Side-chain edits in a nanobody directed at a TRM5/TYW2-like methyltransferase domain

The starting design is a nanobody of 121 residues, modelled against a TRM5/TYW2-like methyltransferase domain-containing protein from Thermoanaerobacteraceae. It sits across helices of the target and the loops beside them.

Target sequence: MWKYVVPGIPDEYFEKDNFPMTKEEIRVLSISKLKLKEDSILWDIGAGTGSISVEAALLSNKGTVYAIEKEREGIELINKNVSKFAVTNLVTVLGEAPEVLFPLPQPDRVFIGGSGKRIQDILEVVDEKLRKKGILVANAITLETMWALTDFLKKRPYKVEVLSVSIAVSKSAGDKTMMIARNPIYIITGQKEG

Starting design: QWQLVESGGGLVQAGGSLRLSCTASGRTISSVAIGWYRQTAGNEREWVAFITSRGKAFYADSVKGRFTISRDNAKNTVYLQMNSLKPEDTAVYYCARDDDKKRSIRGSFYWGQGTPVTVSS

Folding the sequences together gives this model.
């Protein structure tokens, strides 16, 4: 149960096994850039453990979150987390993007957490389905992924922003405190202008 | 009010071909994506193919290489060319587009009336 009215569920509260998960700080920034409304319809593409989906569903309690994940193990983890946080407005979607996206209701918010080799095809469908003035947020850990996202969006009527995010977290080492750096991440935001 | 009308269905022998048409009236389809779905008795509608407003096409695995979706915006029509037809392709075929009204959790598609296709062995 999450008793706070803000995002930032600690990573260890999620059931994750060995599945990749967006870390708390990046998850909070990504959700902030999504500009969720109370009634938002969100696609979480490559939802993994569902951490973004769970936090978004708690914030958009009159909306719906579609957690899209191609791996059955990921779907099982999402369901465990949905139960753990008593989420009622999240729909799991087992399948590979972009094909699984077509029959879904049109979103006003899209998060892309993982796309693999299909990023261009996923973006084509997202651009088609995202409502006017809707917002897309994507995380990229490589320059190639960042370029693919920005190149696609800049060729279309989107307002595009890129954040470069570097985080270091303190860790106790005996009687001293060390700062442990994490890999940099790019957060790409595109707001559809029309 | 939007209307989608499917046509081109019929009876064909296995290995044969049909071309389905989805024609819109009331509004242009040049700015919307169109999907094809099919349904057999007692089952849910199954996605077959999808074409974006910009012409990018996607296909279900069961029809890849046999079916081709295309659009002719001047005729306000989307086509589904179905080649190498199999008895498993027997169904009522529907075209669909996203509903452009306000968001709804229950539904986002507007459907045509359907056109039956029968593939005999």
């Amino acid at each position: 149960m999450w008793k706070y009215v803000v995002p930032g569920i600690p990573d260890e509260y999620f059931e994750k096994d060995n599945f990749p998960m967006t870390k708390e700080e990046i998850r909070v920034l990504s959700i902030s850039k999504l500009k969720l409304k109370e009634d938002s319809i969100l696609w979480d593409i490559g939802a993994g453990t569902g951490s973004i989906s769970v936090e978004a569903a708690l914030l958009s309690n009159k909306g719906t979150v579609y957690a899209i994940e191609k791996e059955r193990e990921g779907i099982e983890l999402i369901n465990k987390n949905v139960s753990k946080f008593a989420v009622t407005n999240l729909v799991t979607v087992l399948g590979e993007a972009p094909e699984v996206l077509f029959p879904l209701p049109q979103p006003d918010r899209v998060f892309i957490g993982g796309s693999g080799k299909r990023i261009q095809d996923i973006l084509e469908v997202v651009d088609e389905k995202l409502r006017k003035k809707g917002i897309l947020v994507a995380n990229a850990i490589t320059l190639e992924t960042m370029w693919a996202l920005t190149d696609f969006l800049k060729k279309r009527p989107y307002k595009v922003e890129v954040l470069s995010v570097s985080i270091a977290v303190s860790k106790s080492a005996g009687d001293k405190t060390m700062m442990i750096a994490r890999n940099p991440i790019y957060i790409i935001t595109g707001q559809k202008e029309g | 009010q939007w209307q989608l009308v499917e046509s081109g269905g019929g009876l064909v022998q296995a290995g044969g071909s049909l071309r389905l048409s989805c024609t819109a009236s009331g509004r242009t389809i040049s700015s919307v994506a169109i999907g094809w779905y099919r349904q057999t008795a007692g089952n849910e509608r199954e996605w077959v193919a999808f074409i974006t407003s910009r012409g990018k096409a996607f296909y279900a695995d069961s029809v890849k290489g046999r079916f081709t979706i295309s659009r002719d915006n001047a005729k306000n029509t989307v086509y589904l060319q179905m080649n190498s037809l199999k008895p498993e392709d027997t169904a009522v075929y529907y075209c669909a587009r996203d509903d452009d009204k306000k968001r709804s959790i229950r539904g986002s598609f507007y459907w045509g009336q359907g056109t039956p296709v029968t593939v005999s062995s």

Residues are numbered sequentially along each chain, not by an antibody scheme. The binder's framework Trp47 and CDR2 Phe50 rest on target Phe102, while its Phe58 covers target Pro98, Asp121 and Val125. Binder Ala33, Thr52 and Ser53 gather around target Glu128, and binder Arg54 and Lys56 form salt bridges with target Asp127 and Asp121, respectively. CDR3 reaches target Asp39, Pro103, Lys129 and nearby residues. All structures and changes in binding described here are computed predictions, not measurements.

Each mutant is made from the best design so far, called the baseline, and is compared with it.

(1) Lys101Trp replaces a CDR3 lysine that has no stable contact with the target. In terms of predicted binding, the edit is a large step backward from the baseline. The tryptophan only grazes target Gln106, so the loop may be trading a well-solvated charge for a large ring with nowhere to bury itself.

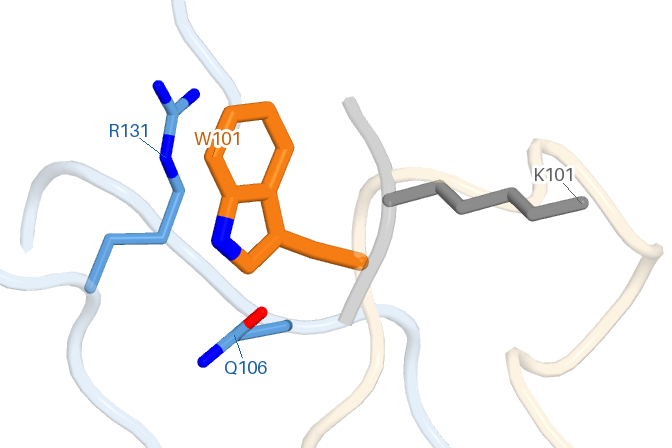
Lys101Trp is shown with target Gln106 and Arg131, with the old side chain in gray, the new one in orange and target residues in blue. In every panel, a dashed line is a polar contact in that particular model; the text goes by what most predictions agree on, which may be fewer bonds.

(2) Asp98Arg reverses the charge of a CDR3 residue that lies against target Gln106 and forms a salt bridge with target Lys129. Predicted binding strength for this mutant is far lower than for the baseline. No reliable pose emerges, but a plausible cause is that attraction to the target's lysine becomes repulsion.

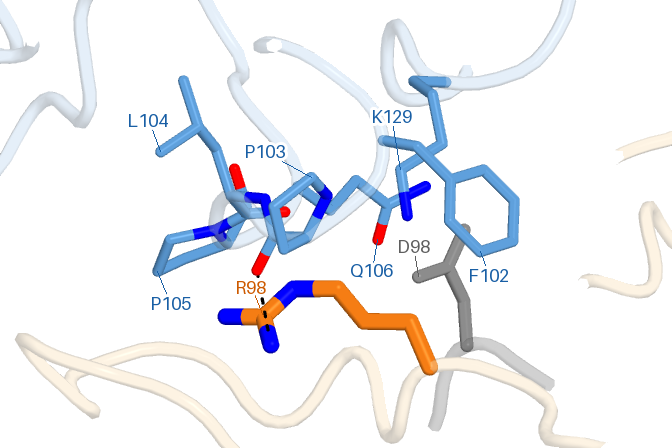
Asp98Arg is shown with target Phe102, Gln106, Lys129 and neighbouring residues.

(3) Asp98Leu exchanges the same aspartate, the partner of target Lys129, for a nonpolar residue of similar size. If this edit goes ahead, the baseline is expected to be by far the better binder. The pose is again uncertain. Since a neutral residue also does poorly, losing the carboxylate probably matters even without added repulsion.

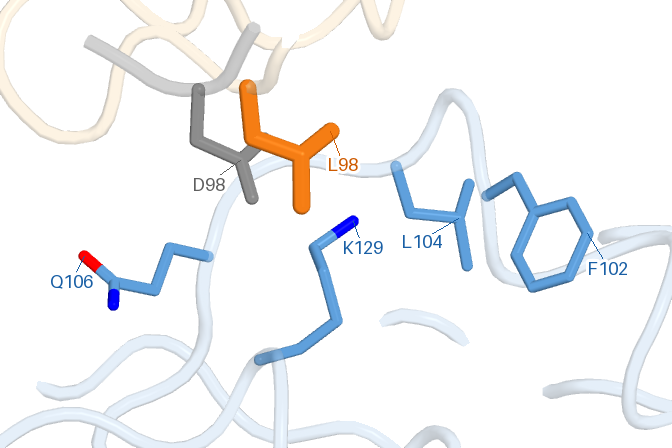
Asp98Leu is shown with target Phe102, Leu104, Gln106 and Lys129.

(4) Ser108Arg puts a long, cationic side chain in place of a CDR3 serine with no persistent target contact. As far as modelled binding goes, the edit is detrimental. The arginine finds no partner, and binder Asp98 no longer lies against target Gln106, which suggests an indirect disturbance of the loop.

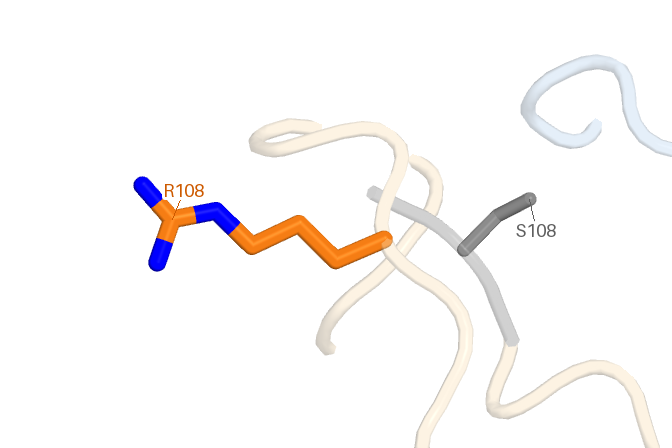
Ser108Arg is shown with the old binder laid onto the new pose.

(5) Arg103His and Ser104Phe are made together in CDR3. The arginine forms salt bridges with target Asp39 and Asp108, hydrogen-bonds to the backbone of the former and leans on target Arg131; the serine just brushes target Ile41. In terms of computed binding, the pair is a step backward. Neither new residue keeps a stable target contact. Losing the arginine's interactions is a likely cost, although the two edits cannot be separated here.

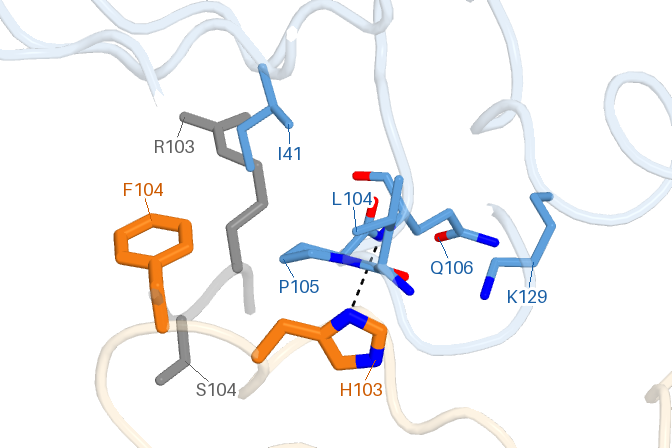
Arg103His and Ser104Phe are shown with target Ile41, Leu104, Pro105, Gln106 and Lys129, with the old binder laid onto the new pose.

(6) Ala33Lys lengthens a CDR1 residue that touches target Glu128 and hydrogen-bonds to it through its own backbone. Binding for this mutant is predicted to be weaker than for the baseline. The lysine still touches the glutamate and bonds to its backbone, but the original hydrogen bond is gone and no salt bridge forms. The long side chain appears poorly placed to exploit the opposite charge.

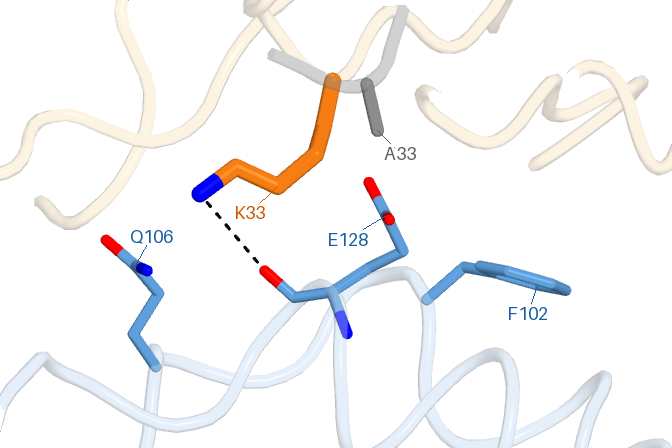
Ala33Lys is shown with target Phe102, Gln106 and Glu128.

(7) Lys101Tyr places a phenol ring at the CDR3 position where lysine has no lasting target contact. With this edit made, the baseline is expected to be much the better binder. The tyrosine gains no contact, the pose shifts, and binder Phe109 leaves target Pro103. Taken with the tryptophan mutant, this suggests that the loop accommodates aromatic residues poorly here.

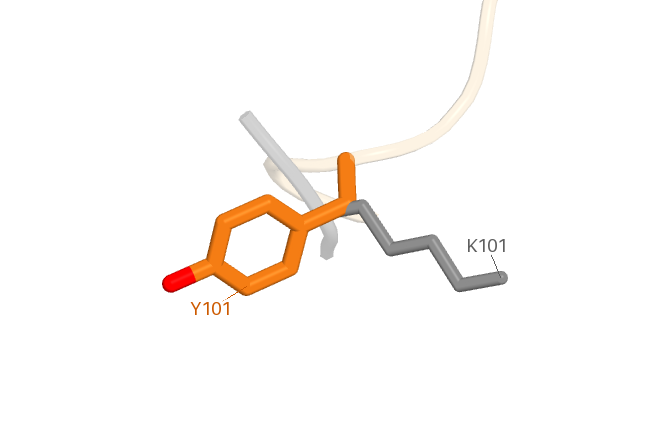
Lys101Tyr is shown in close-up.

(8) Thr52Phe enlarges a CDR2 residue that rests on target Glu128. For predicted binding to the target, the edit is strongly detrimental. The ring reaches target Glu124 and Val125 as well as Glu128, but binder Phe58 loses its contact with Val125. The two rings probably compete for the same stretch of helix, so the added contacts come at a neighbour's expense.

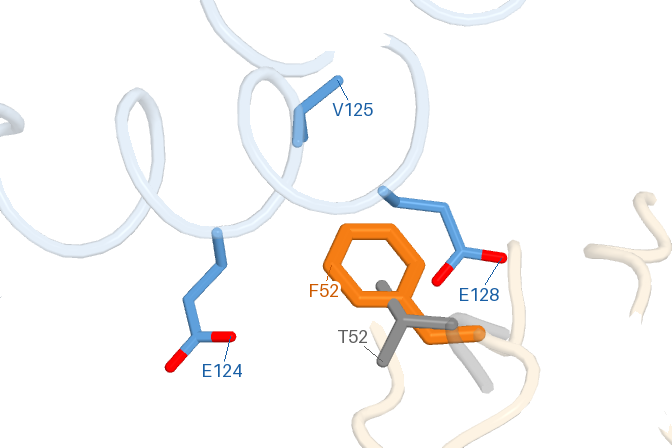
Thr52Phe is shown with target Glu124, Val125 and Glu128.

(9) Asp100Pro replaces a CDR3 aspartate in marginal contact with target Arg131. In terms of predicted binding, it is an improvement over the baseline, until now the starting design, and it is carried forward. The proline's backbone forms a hydrogen bond with that arginine. Because proline restricts backbone rotation, it may hold its carbonyl in a position suited to accepting the bond.

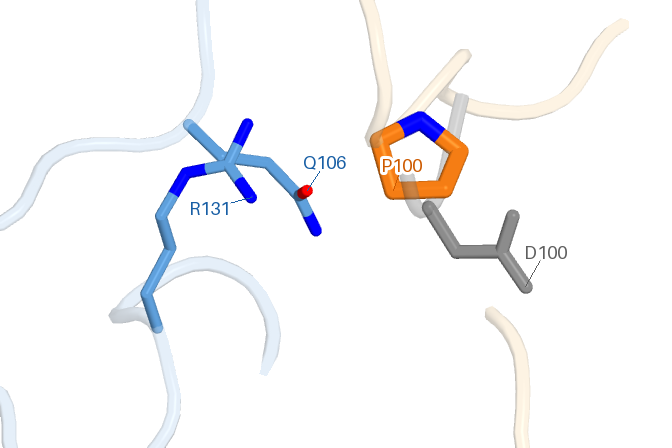
Asp100Pro is shown with target Gln106 and Arg131.

(10) Asp99Asn and Ile105Leu are combined in CDR3, where the aspartate has no regular target contact and the isoleucine lies against target Val91. Computed binding strength is higher than for the baseline, and both edits are kept. The asparagine likewise has no partner, while the leucine settles against target Tyr66 and Leu104. Its different branching may fit this hydrophobic patch better, but removal of the aspartate's charge could also contribute.

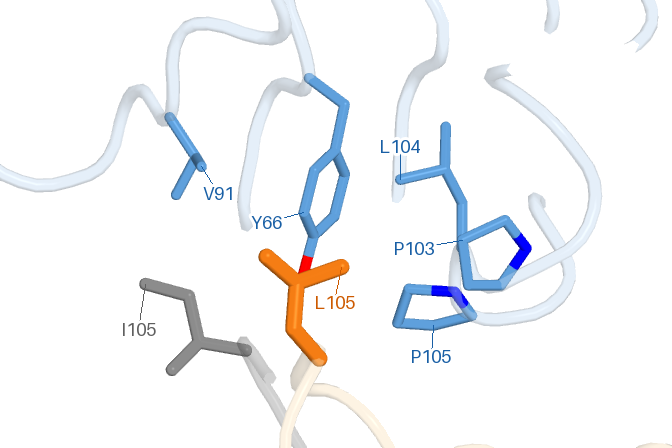
Ile105Leu is shown with target Tyr66, Val91, Pro103, Leu104 and Pro105, with the old binder laid onto the new pose.

(11) Ser104Phe is now made alone, at a serine that lightly touches target Tyr66 and Pro105 in this baseline. If the edit is adopted, the baseline is predicted to bind far better than the mutant. The ring makes only the same faint contacts, and the pose shifts. Binder Asp98 comes away from target Gln106, and binder Pro100 and Arg103 lose their hydrogen bonds to target Arg131 and Asp39, respectively. The ring seems to displace the loop without gaining any useful packing.

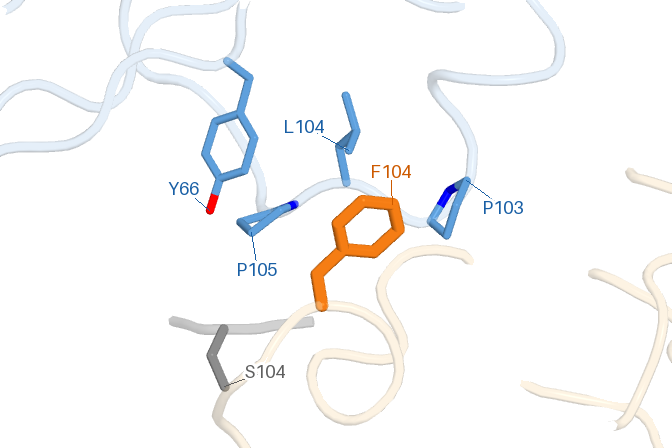
Ser104Phe is shown with target Tyr66, Pro103, Leu104 and Pro105, with the old binder laid onto the new pose.

(12) Phe58Leu and Asp98Glu alter CDR2 and CDR3 together. The phenylalanine covers target Pro98, Phe102, Asp121 and Val125, and the aspartate engages target Gln106 and Lys129. As far as computed binding goes, the pair is highly detrimental. Of these target partners, the leucine retains only Asp121, and the glutamate keeps the Lys129 salt bridge but loses Gln106. Binder Ala33 also loses its hydrogen bond to target Glu128, Thr52 its packing there, and Lys56 its salt bridge to target Asp121. Chemically conservative edits thus appear to loosen a wide area, though neither can be blamed alone.

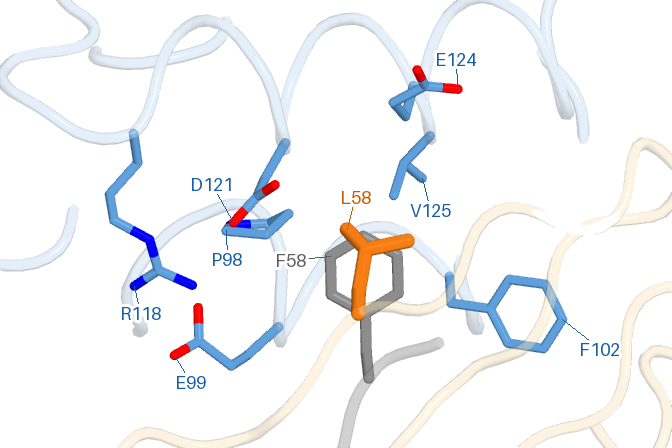
Phe58Leu is shown with target Pro98, Phe102, Asp121, Val125 and neighbouring residues.

(13) Ser104Val puts a small, branched, nonpolar residue in place of the serine that skims target Tyr66 and Pro105. In terms of modelled binding, it is a step backward from the baseline. The valine makes the same light contacts, so these do not explain the result. Loss of polarity or a changed backbone preference may be responsible.

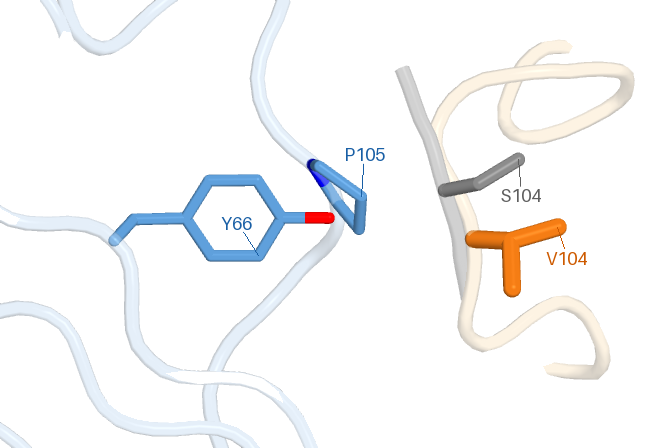
Ser104Val is shown with target Tyr66 and Pro105.

(14) Lys102Ala shortens a CDR3 lysine that only grazes target Pro105 and Arg131. Predicted binding strength is higher than for the baseline, and the edit is carried forward. The alanine lightly touches the same residues and target Ile41, which hardly accounts for the gain. Removing a flexible positive charge near the target's arginine is a possible explanation.

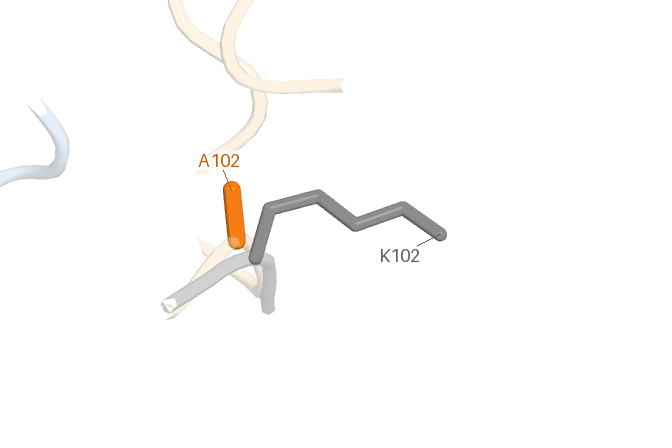
Lys102Ala is shown in close-up.

(15) Ser104Lys introduces a long, charged side chain at the serine bordering target Tyr66 and Pro105. If this edit goes ahead, the baseline is expected to be roughly matched as a binder, and the serine is retained. The lysine brushes both residues and target Thr64, while the backbone of binder Arg103 gains a hydrogen bond to target Tyr66. Set beside phenylalanine and valine, the result suggests that polarity or flexibility matters more here than size.

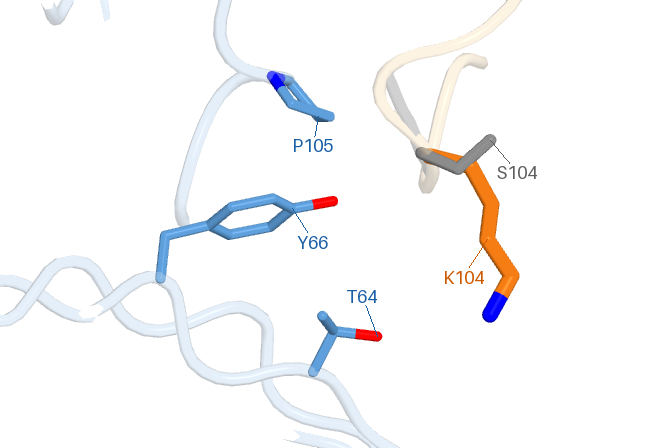
Ser104Lys is shown with target Thr64, Tyr66 and Pro105.

The best design overall carries Asp99Asn, Asp100Pro, Lys102Ala and Ile105Leu, all in CDR3. It is predicted to bind far better than the starting design, and its interface is modelled with confidence.

Final design: QWQLVESGGGLVQAGGSLRLSCTASGRTISSVAIGWYRQTAGNEREWVAFITSRGKAFYADSVKGRFTISRDNAKNTVYLQMNSLKPEDTAVYYCARDNPKARSLRGSFYWGQGTPVTVSS

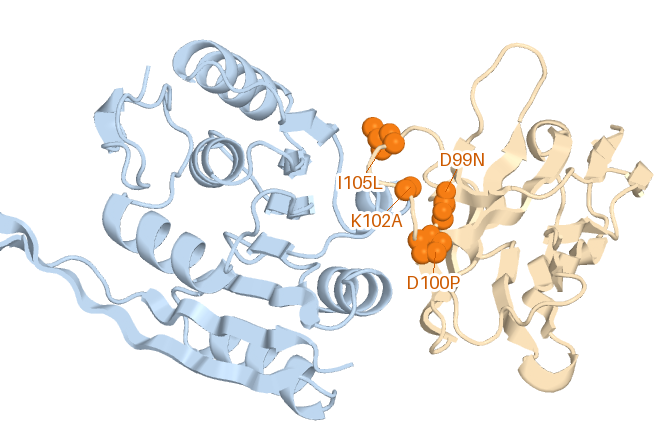
The final complex is shown with the target in pale blue, the binder in pale orange and the side chains that differ from the start as orange spheres.

The predictions favor a binder that keeps aromatic residues at positions 47, 50, 58 and 109 around target Phe102, and compact residues at 33 and 52 which, with binder Ser53, enclose target Glu128. They favor aspartate at binder position 98, facing target Gln106 and Lys129. The best design also keeps binder Arg103 against target Asp39, along with the salt bridges of binder Arg54 and Lys56, although these last two positions are never varied. Within CDR3, the preferred residues are proline at 100, alanine at 102, and leucine at 105 together with asparagine at 99. The predictions disfavor aromatic residues at binder position 101, nonpolar ones at 104, arginine at 108, and added bulk beside target Glu128.